Q: The target is a response regulator receiver protein from Nitrosopumilales.

Target sequence: MITAIVIDDDKNTVGVFSEYLELEGIEVIGKGYDGKEAVELYVKLNPDVIFLDVMMDGFDGLYALEKIREINNNANVIMVTADITEDTYKKMTGLKASAIIFKPYEIDALRKVIKDLVYLTKKI

Starting binder: QEAIIPGETPRERRLRRIGNRLVFDEVLTRADRAGIYYDEDLVEEMNDEIARENPRLSAQELFDTTFNTMLSNPRYLASPGAHAARRERRRRQ

The two are predicted to dock like this:
Amino acid sequence: MITAIVIDDDKNTVGVFSEYLELEGIEVIGKGYDGKEAVELYVKLNPDVIFLDVMMDGFDGLYALEKIREINNNANVIMVTADITEDTYKKMTGLKASAIIFKPYEIDALRKVIKDLVYLTKKI
Amino acid sequence: QEAIIPGETPRERRLRRIGNRLVFDEVLTRADRAGIYYDEDLVEEMNDEIARENPRLSAQELFDTTFNTMLSNPRYLASPGAHAARRERRRRQ
């Protein structure tokens, strides 16, 4: 079973998105609310994937992505963002985000990302 | 109460409900970041009603309709004090 950490500064979003992941057969093993917690949980729990919101007060998602890449260059980090500016997009791709999901969440788009994740994790 | 879509399975209905809740949470997040003070319960009721009456809206369409309705109708707005008190009550639940 694929294990995940969910990071978003909104507690309700973390809960609802975790419910969605569980419905898709992904086990949520950690929940965090800023970029510093994201890095701490990643090290502590070693998940198969981390869903990481970009826009958080203080330590944001780009901070966490950068730190996680320093720890594990092959980490599976799926970024979530409401911000579609070219600058933010370039930063995420420059740090090799594994996928990018745009808010507000579309269930069909989420299911496609999850299917690709499951397929790639089970292949080899 | 969610609208009944002919042929929708219980799983599909649950996924639609989850999608609608994720949209509502994003409305509040963006309102908070914009410094907008709102009545969370009334905005939730409005988002649910829009989604129920228009079950085929995309997430972006539902978001835009809810957010713009909140901004254009004083019924959904609150004083900073009332907003803070309501958030505190919801945290304790």

A: None of these binders was made or tested, so every structure and binding outcome here is a prediction.

Q: What is the call on the binder changes D25->L and T65->L: keep, cut, or indifferent?

A: Keep; predicted binding improves, and this design becomes the incumbent. In the binder's first helix, D25 lies against target N12 and T13 and hydrogen-bonds to the T13 backbone, but its negative charge sits near target D10. Leucine gives up the bond, removes the repulsion and also reaches target V16. That trade plausibly explains the gain, since position 65 in the third helix makes no lasting contact, though neither change is tried alone.

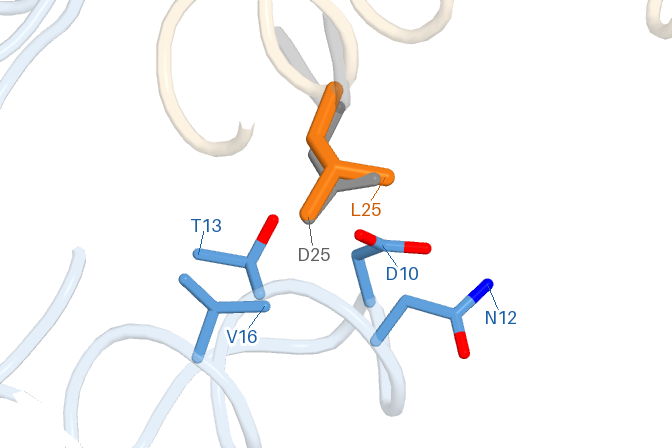
D25->L beside target D10, N12, T13 and V16, with the old side chain gray, the new one orange and target residues blue. Dashes in these pictures mark polar contacts in a single prediction; the text goes by what most predictions agree on, which may be fewer bonds.

Q: Is the variant with E26->D and R30->L a stronger binder than the incumbent?

A: No, it is predicted to be weaker. Both positions are in the first helix. The shorter aspartate keeps the salt bridge to target K103 and the packing against K103 and P104, and adds a hydrogen bond to the target Y105 backbone. Binder R30 only grazes target A82, and leucine loses even that. These contacts do not explain the decline.

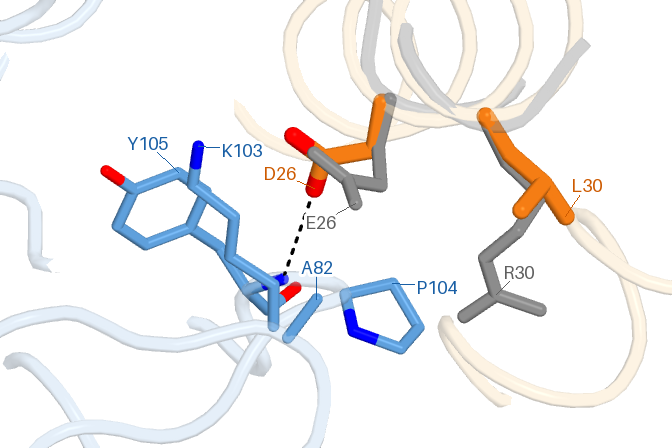
E26->D and R30->L with target A82, K103, P104 and Y105.

Q: Do I18->L, L22->V and Q60->M give better affinity than the incumbent has?

A: No, modelled affinity is poorer. In the first helix, position 18 loses target L23, while position 22 trades target V16 and F17 for Y20, keeping Y105. In the third helix, position 60 loses its backbone hydrogen bond to target E106. Binder L15 and G19 gain contacts, but binder E26 loses its salt bridge. A poorer fit along the hydrophobic patch may be responsible, though no single change can be blamed.

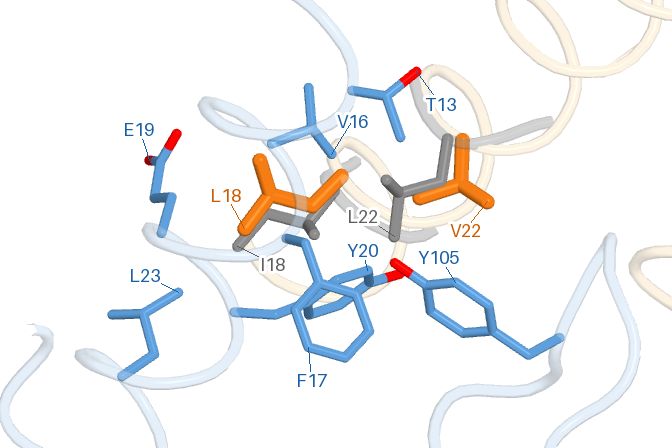
I18->L and L22->V among target T13, V16, F17, E19, Y20, L23 and Y105.

Q: How should the variant with L25->A and A59->K rank against the incumbent?

A: Far below it in predicted binding. Binder L25 rests against target N12, T13 and V16, whereas the small alanine only brushes that area. Lysine at 59, in the third helix, keeps the backbone bond to target E106 but shifts from target P104 to Y105. Lost packing at either site could account for the drop.

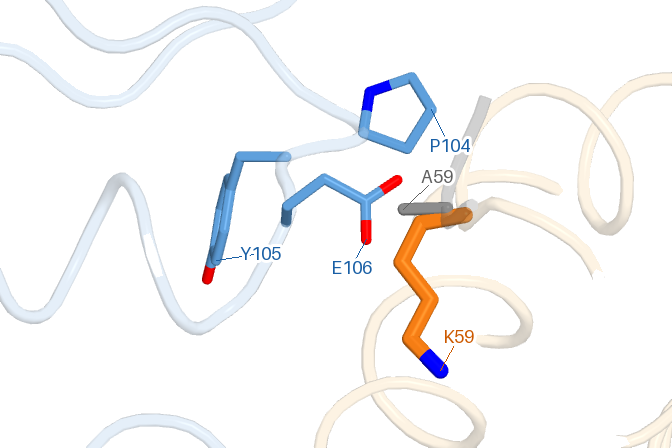
A59->K beside target P104, Y105 and E106.

Q: Are N47->H, L57->F and Q60->R expected to enhance or reduce affinity?

A: They are expected to do neither, so the incumbent stays. Binder positions 47, in the second helix, and 57, in a loop, have no persistent target contact before or after. Arginine at 60 still lies against target P104 but loses the backbone bond to target E106, which suggests that this bond is not essential.

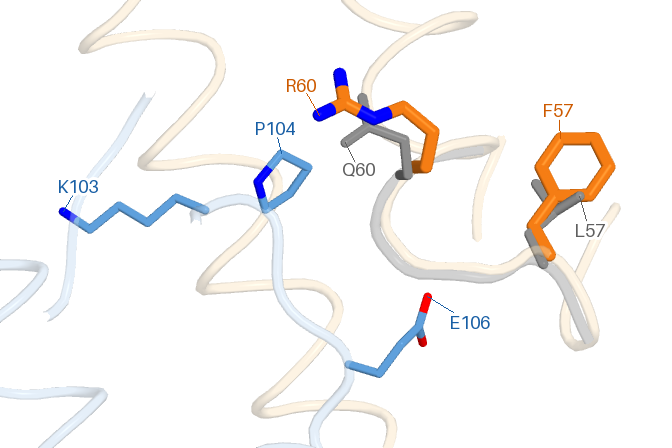
Q60->R and L57->F with target K103, P104 and E106.

Q: After I18->M, R33->E and F63->Y, how well does the design bind?

A: Much less well than before, by prediction. Methionine at 18 retains target E19, Y20 and L23, and tyrosine at 63, in the third helix, retains target P104. The clear loss is at binder R33 in the first helix, which leans on target M55 and hydrogen-bonds to its backbone. Glutamate does neither, and its charge may suit the region around target D9 poorly. That makes it the likeliest cause, although it is not isolated.

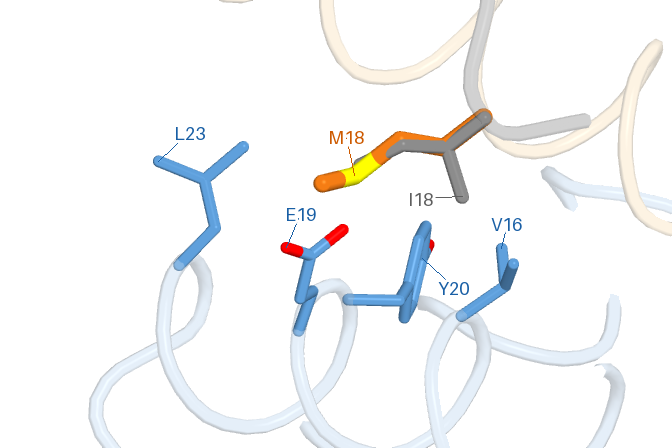
I18->M beside target V16, E19, Y20 and L23.

Q: Give me a call on R11->A, E26->S and F63->V: keep, cut, or indifferent?

A: Cut; computed binding worsens. Binder R11, in the first helix, forms a salt bridge with target E24 and a hydrogen bond to the target L23 backbone, and alanine forms neither. Serine at 26 loses the salt bridge to target K103, while valine at 63 still meets target P104. Binder L22 also slips off target F17. Losing two charge pairs may matter, but this step cannot separate them.

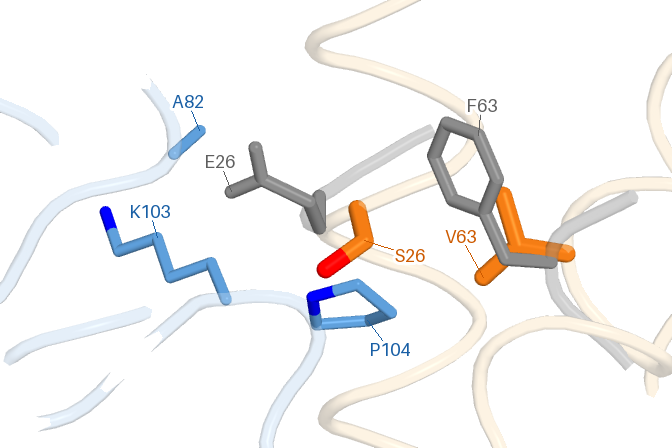
E26->S and F63->V with target A82, K103 and P104.

Q: Do R21->K, A59->Q and Q60->F make a stronger binder than the incumbent?

A: No, the prediction is a weaker one. Lysine at 21, in the first helix, touches target V16 as arginine does. Glutamine at 59 hydrogen-bonds to the backbone of target Y105, E106 and I107 but leaves P104, and phenylalanine at 60 loses the backbone bond to target E106. Both larger residues tried at 59 give up target P104, hinting that alanine fits better there.

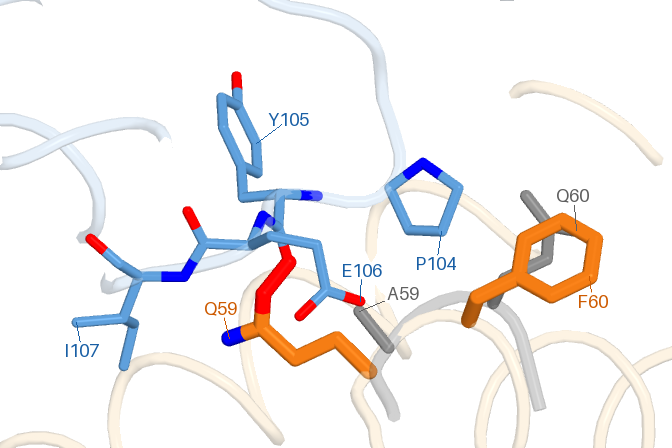
A59->Q and Q60->F beside target P104, Y105, E106 and I107.

Q: Is affinity better with L15->M, L25->V and Q60->S?

A: No, predicted affinity is poorer. Methionine at 15, in the first helix, keeps target Y20 and L23 and adds E24. The shorter valine at 25 no longer reaches target V16. Serine at 60 gains a hydrogen bond to target E106 but stops touching P104. Perhaps the new contacts do not repay the lost nonpolar packing.

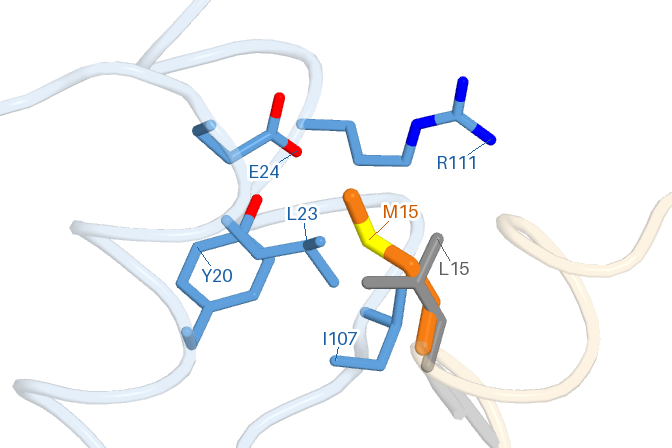
L15->M among target Y20, L23, E24, I107 and R111.

Q: Where does the variant with I18->V and L25->F rank?

A: Level with the incumbent in modelled binding, and it is not adopted. Valine at 18 keeps target E19 and Y20 but loses L23. Phenylalanine at 25 covers target N12 and V16 but not T13. Binder R14 also loses its salt bridge to target E19. Either these losses are minor or the broad ring offsets them.

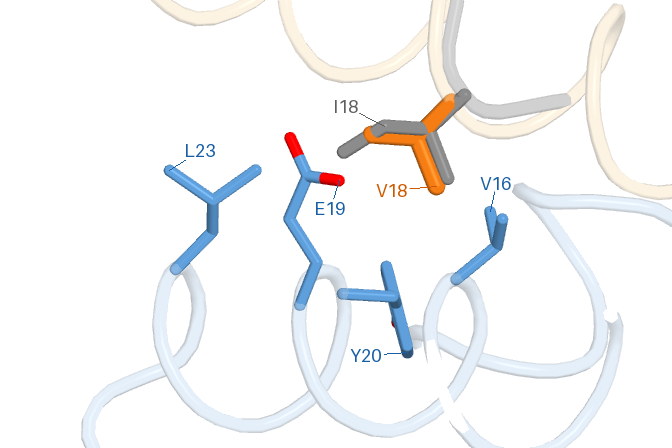
I18->V with target V16, E19, Y20 and L23.

Q: Should R11->L, R21->I and F63->G be affinity-enhancing or affinity-reducing?

A: Neither is expected, and the incumbent stands. Leucine at 11 loses the bonds to target L23 and E24, but also removes a positive charge near target R111, which may compensate. Isoleucine at 21 maintains contact with target V16. Glycine at 63 has no side chain to lay against target P104, and binder Q60 loses that contact too. Binder R11 and F63 thus look replaceable, which points toward E26->S in the earlier step that changes all three.

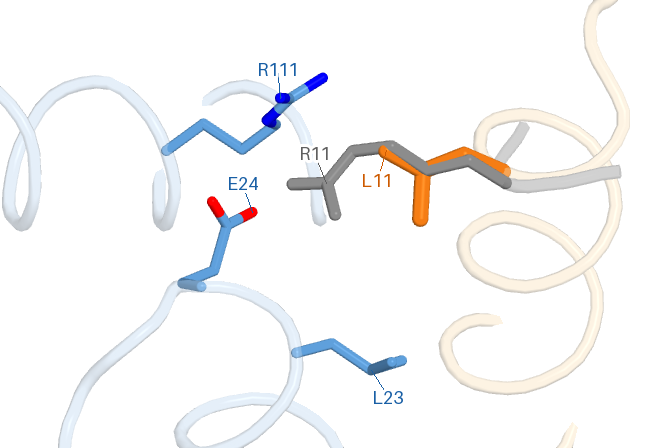
R11->L beside target L23, E24 and R111.

Q: How well does the binder hold on after R11->K and L25->H?

A: Probably about as well as before, according to the prediction, so neither is carried forward. Lysine preserves both the salt bridge to target E24 and the like charge near R111, and rests against target L23 instead of bonding to its backbone. Histidine at 25 touches only target N12. Reaching target V16 may therefore matter less than having a fairly large side chain without a negative charge.

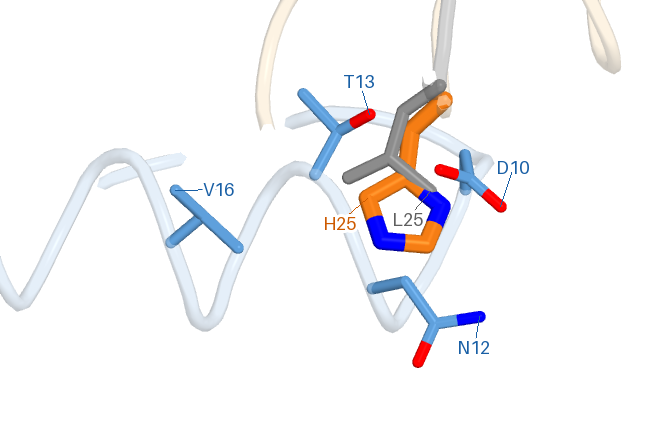
L25->H with target D10, N12, T13 and V16.

Q: Keep, cut, or indifferent on L42->E and Y76->F?

A: Indifferent; computed binding is flat and the incumbent remains. Binder position 42 in the second helix gains a charge, and position 76 in a loop loses a hydroxyl. Neither engages the target consistently in either form, which fits the result.

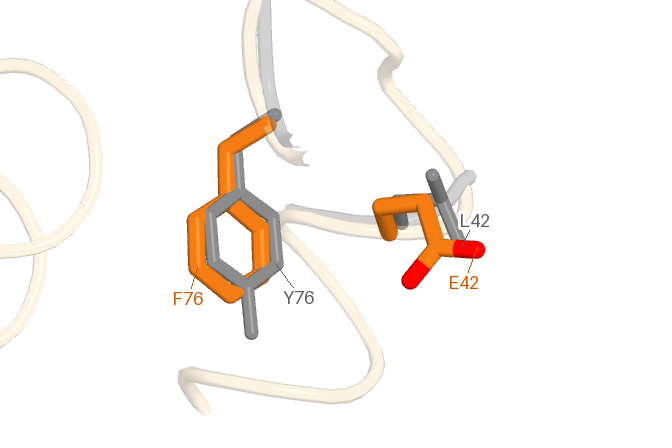
L42->E and Y76->F, with no target residue near enough to be drawn.

Q: Is the variant with V23->D and Q60->M stronger than the incumbent?

A: No, it is predicted to be far weaker. Binder V23, in the first helix, only skims target P104. Aspartate presses against target P104 and Y105 and hydrogen-bonds to the Y105 backbone, but shielding a charge from water there may cost more than the bond returns. Methionine at 60 again loses the backbone bond to target E106. The arginine variant tolerates that loss, so suspicion leans toward aspartate, without clearing methionine.

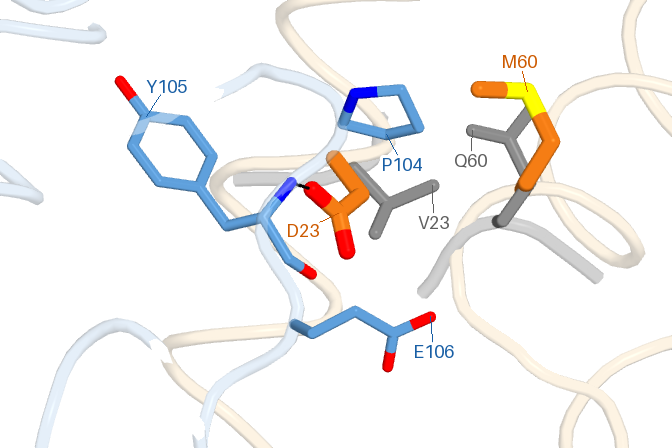
Q60->M and V23->D beside target P104, Y105 and E106.

Q: Do V23->T, N47->H and A85->R give better affinity than the incumbent has?

A: Yes, predicted affinity is better, and all three enter the new incumbent. Threonine at 23 is close to valine in size, adds an uncharged hydroxyl, and lightly touches target Y105 as well as P104. Binder positions 47 and 85, in the second and fourth helices, make no stable target contact before or after. Such faint differences neither explain the gain nor show which change earns it.

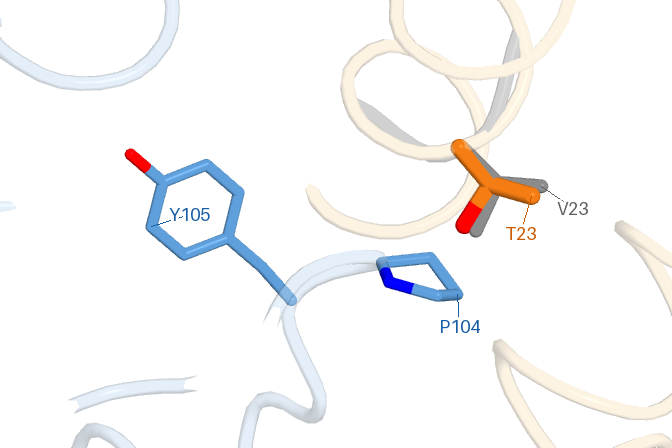
V23->T with target P104 and Y105.

Q: How does the variant with L25->Y, H47->N and D48->N rank against this incumbent?

A: Level with it in predicted binding, so the changes are left out. Binder L25 now lies against target N12 and T13, whereas tyrosine meets N12 and V16, again suggesting room for a ring. Positions 47 and 48 in the second helix form no lasting contact. Undoing H47 has no evident cost here, though the accompanying changes could mask one.

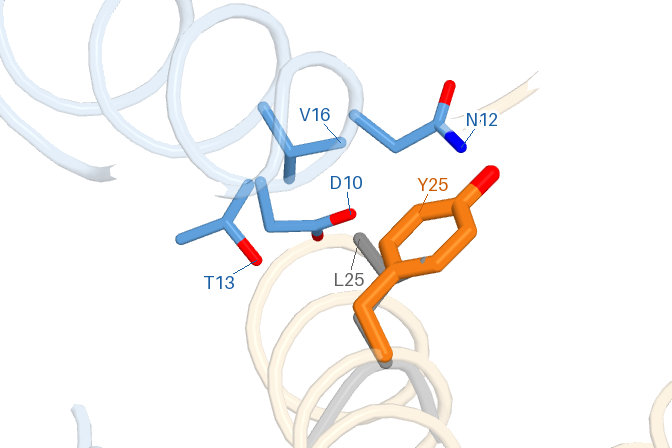
L25->Y beside target D10, N12, T13 and V16.

Q: Which design is best overall?

A: The one carrying V23->T, D25->L, N47->H, T65->L and A85->R. Its predicted binding is far better than that of the start, and its interface is modelled with confidence.

Final binder: QEAIIPGETPRERRLRRIGNRLTFLEVLTRADRAGIYYDEDLVEEMHDEIARENPRLSAQELFDLTFNTMLSNPRYLASPGAHARRRERRRRQ

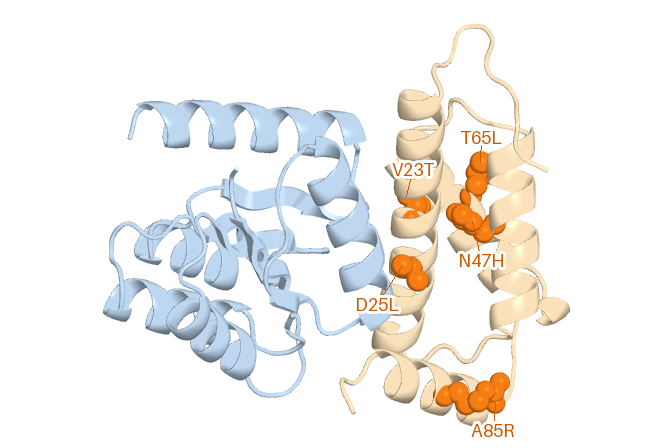
The final complex, with the target pale blue, the binder pale orange and side chains that differ from the start as orange spheres.

Q: What does this target want from a binder?

A: The predictions favor a helix that lays hydrophobic side chains, here binder L15, I18 and L22, across target V16, F17, Y20, L23 and Y105. Complementary charges flank that patch: binder R14 pairs with target E19, binder E26 with target K103, and binder R33 with target D9 while also holding M55. The last two look most worth preserving. Binder position 25 favors leucine or another sizeable neutral residue, and position 23 accepts a small uncharged one such as threonine. In the third helix, a small A59 and its neighbor Q60 sit against target P104 and bond through their backbones to E106. Binder positions 11, 21 and 63 appear more forgiving.

The predictions disfavor designs with acidic residues at binder positions 23, 25 or 33, shortened side chains at 22, 25 or 26, or long ones at 59. Every step combines changes, so each of these preferences is an inference.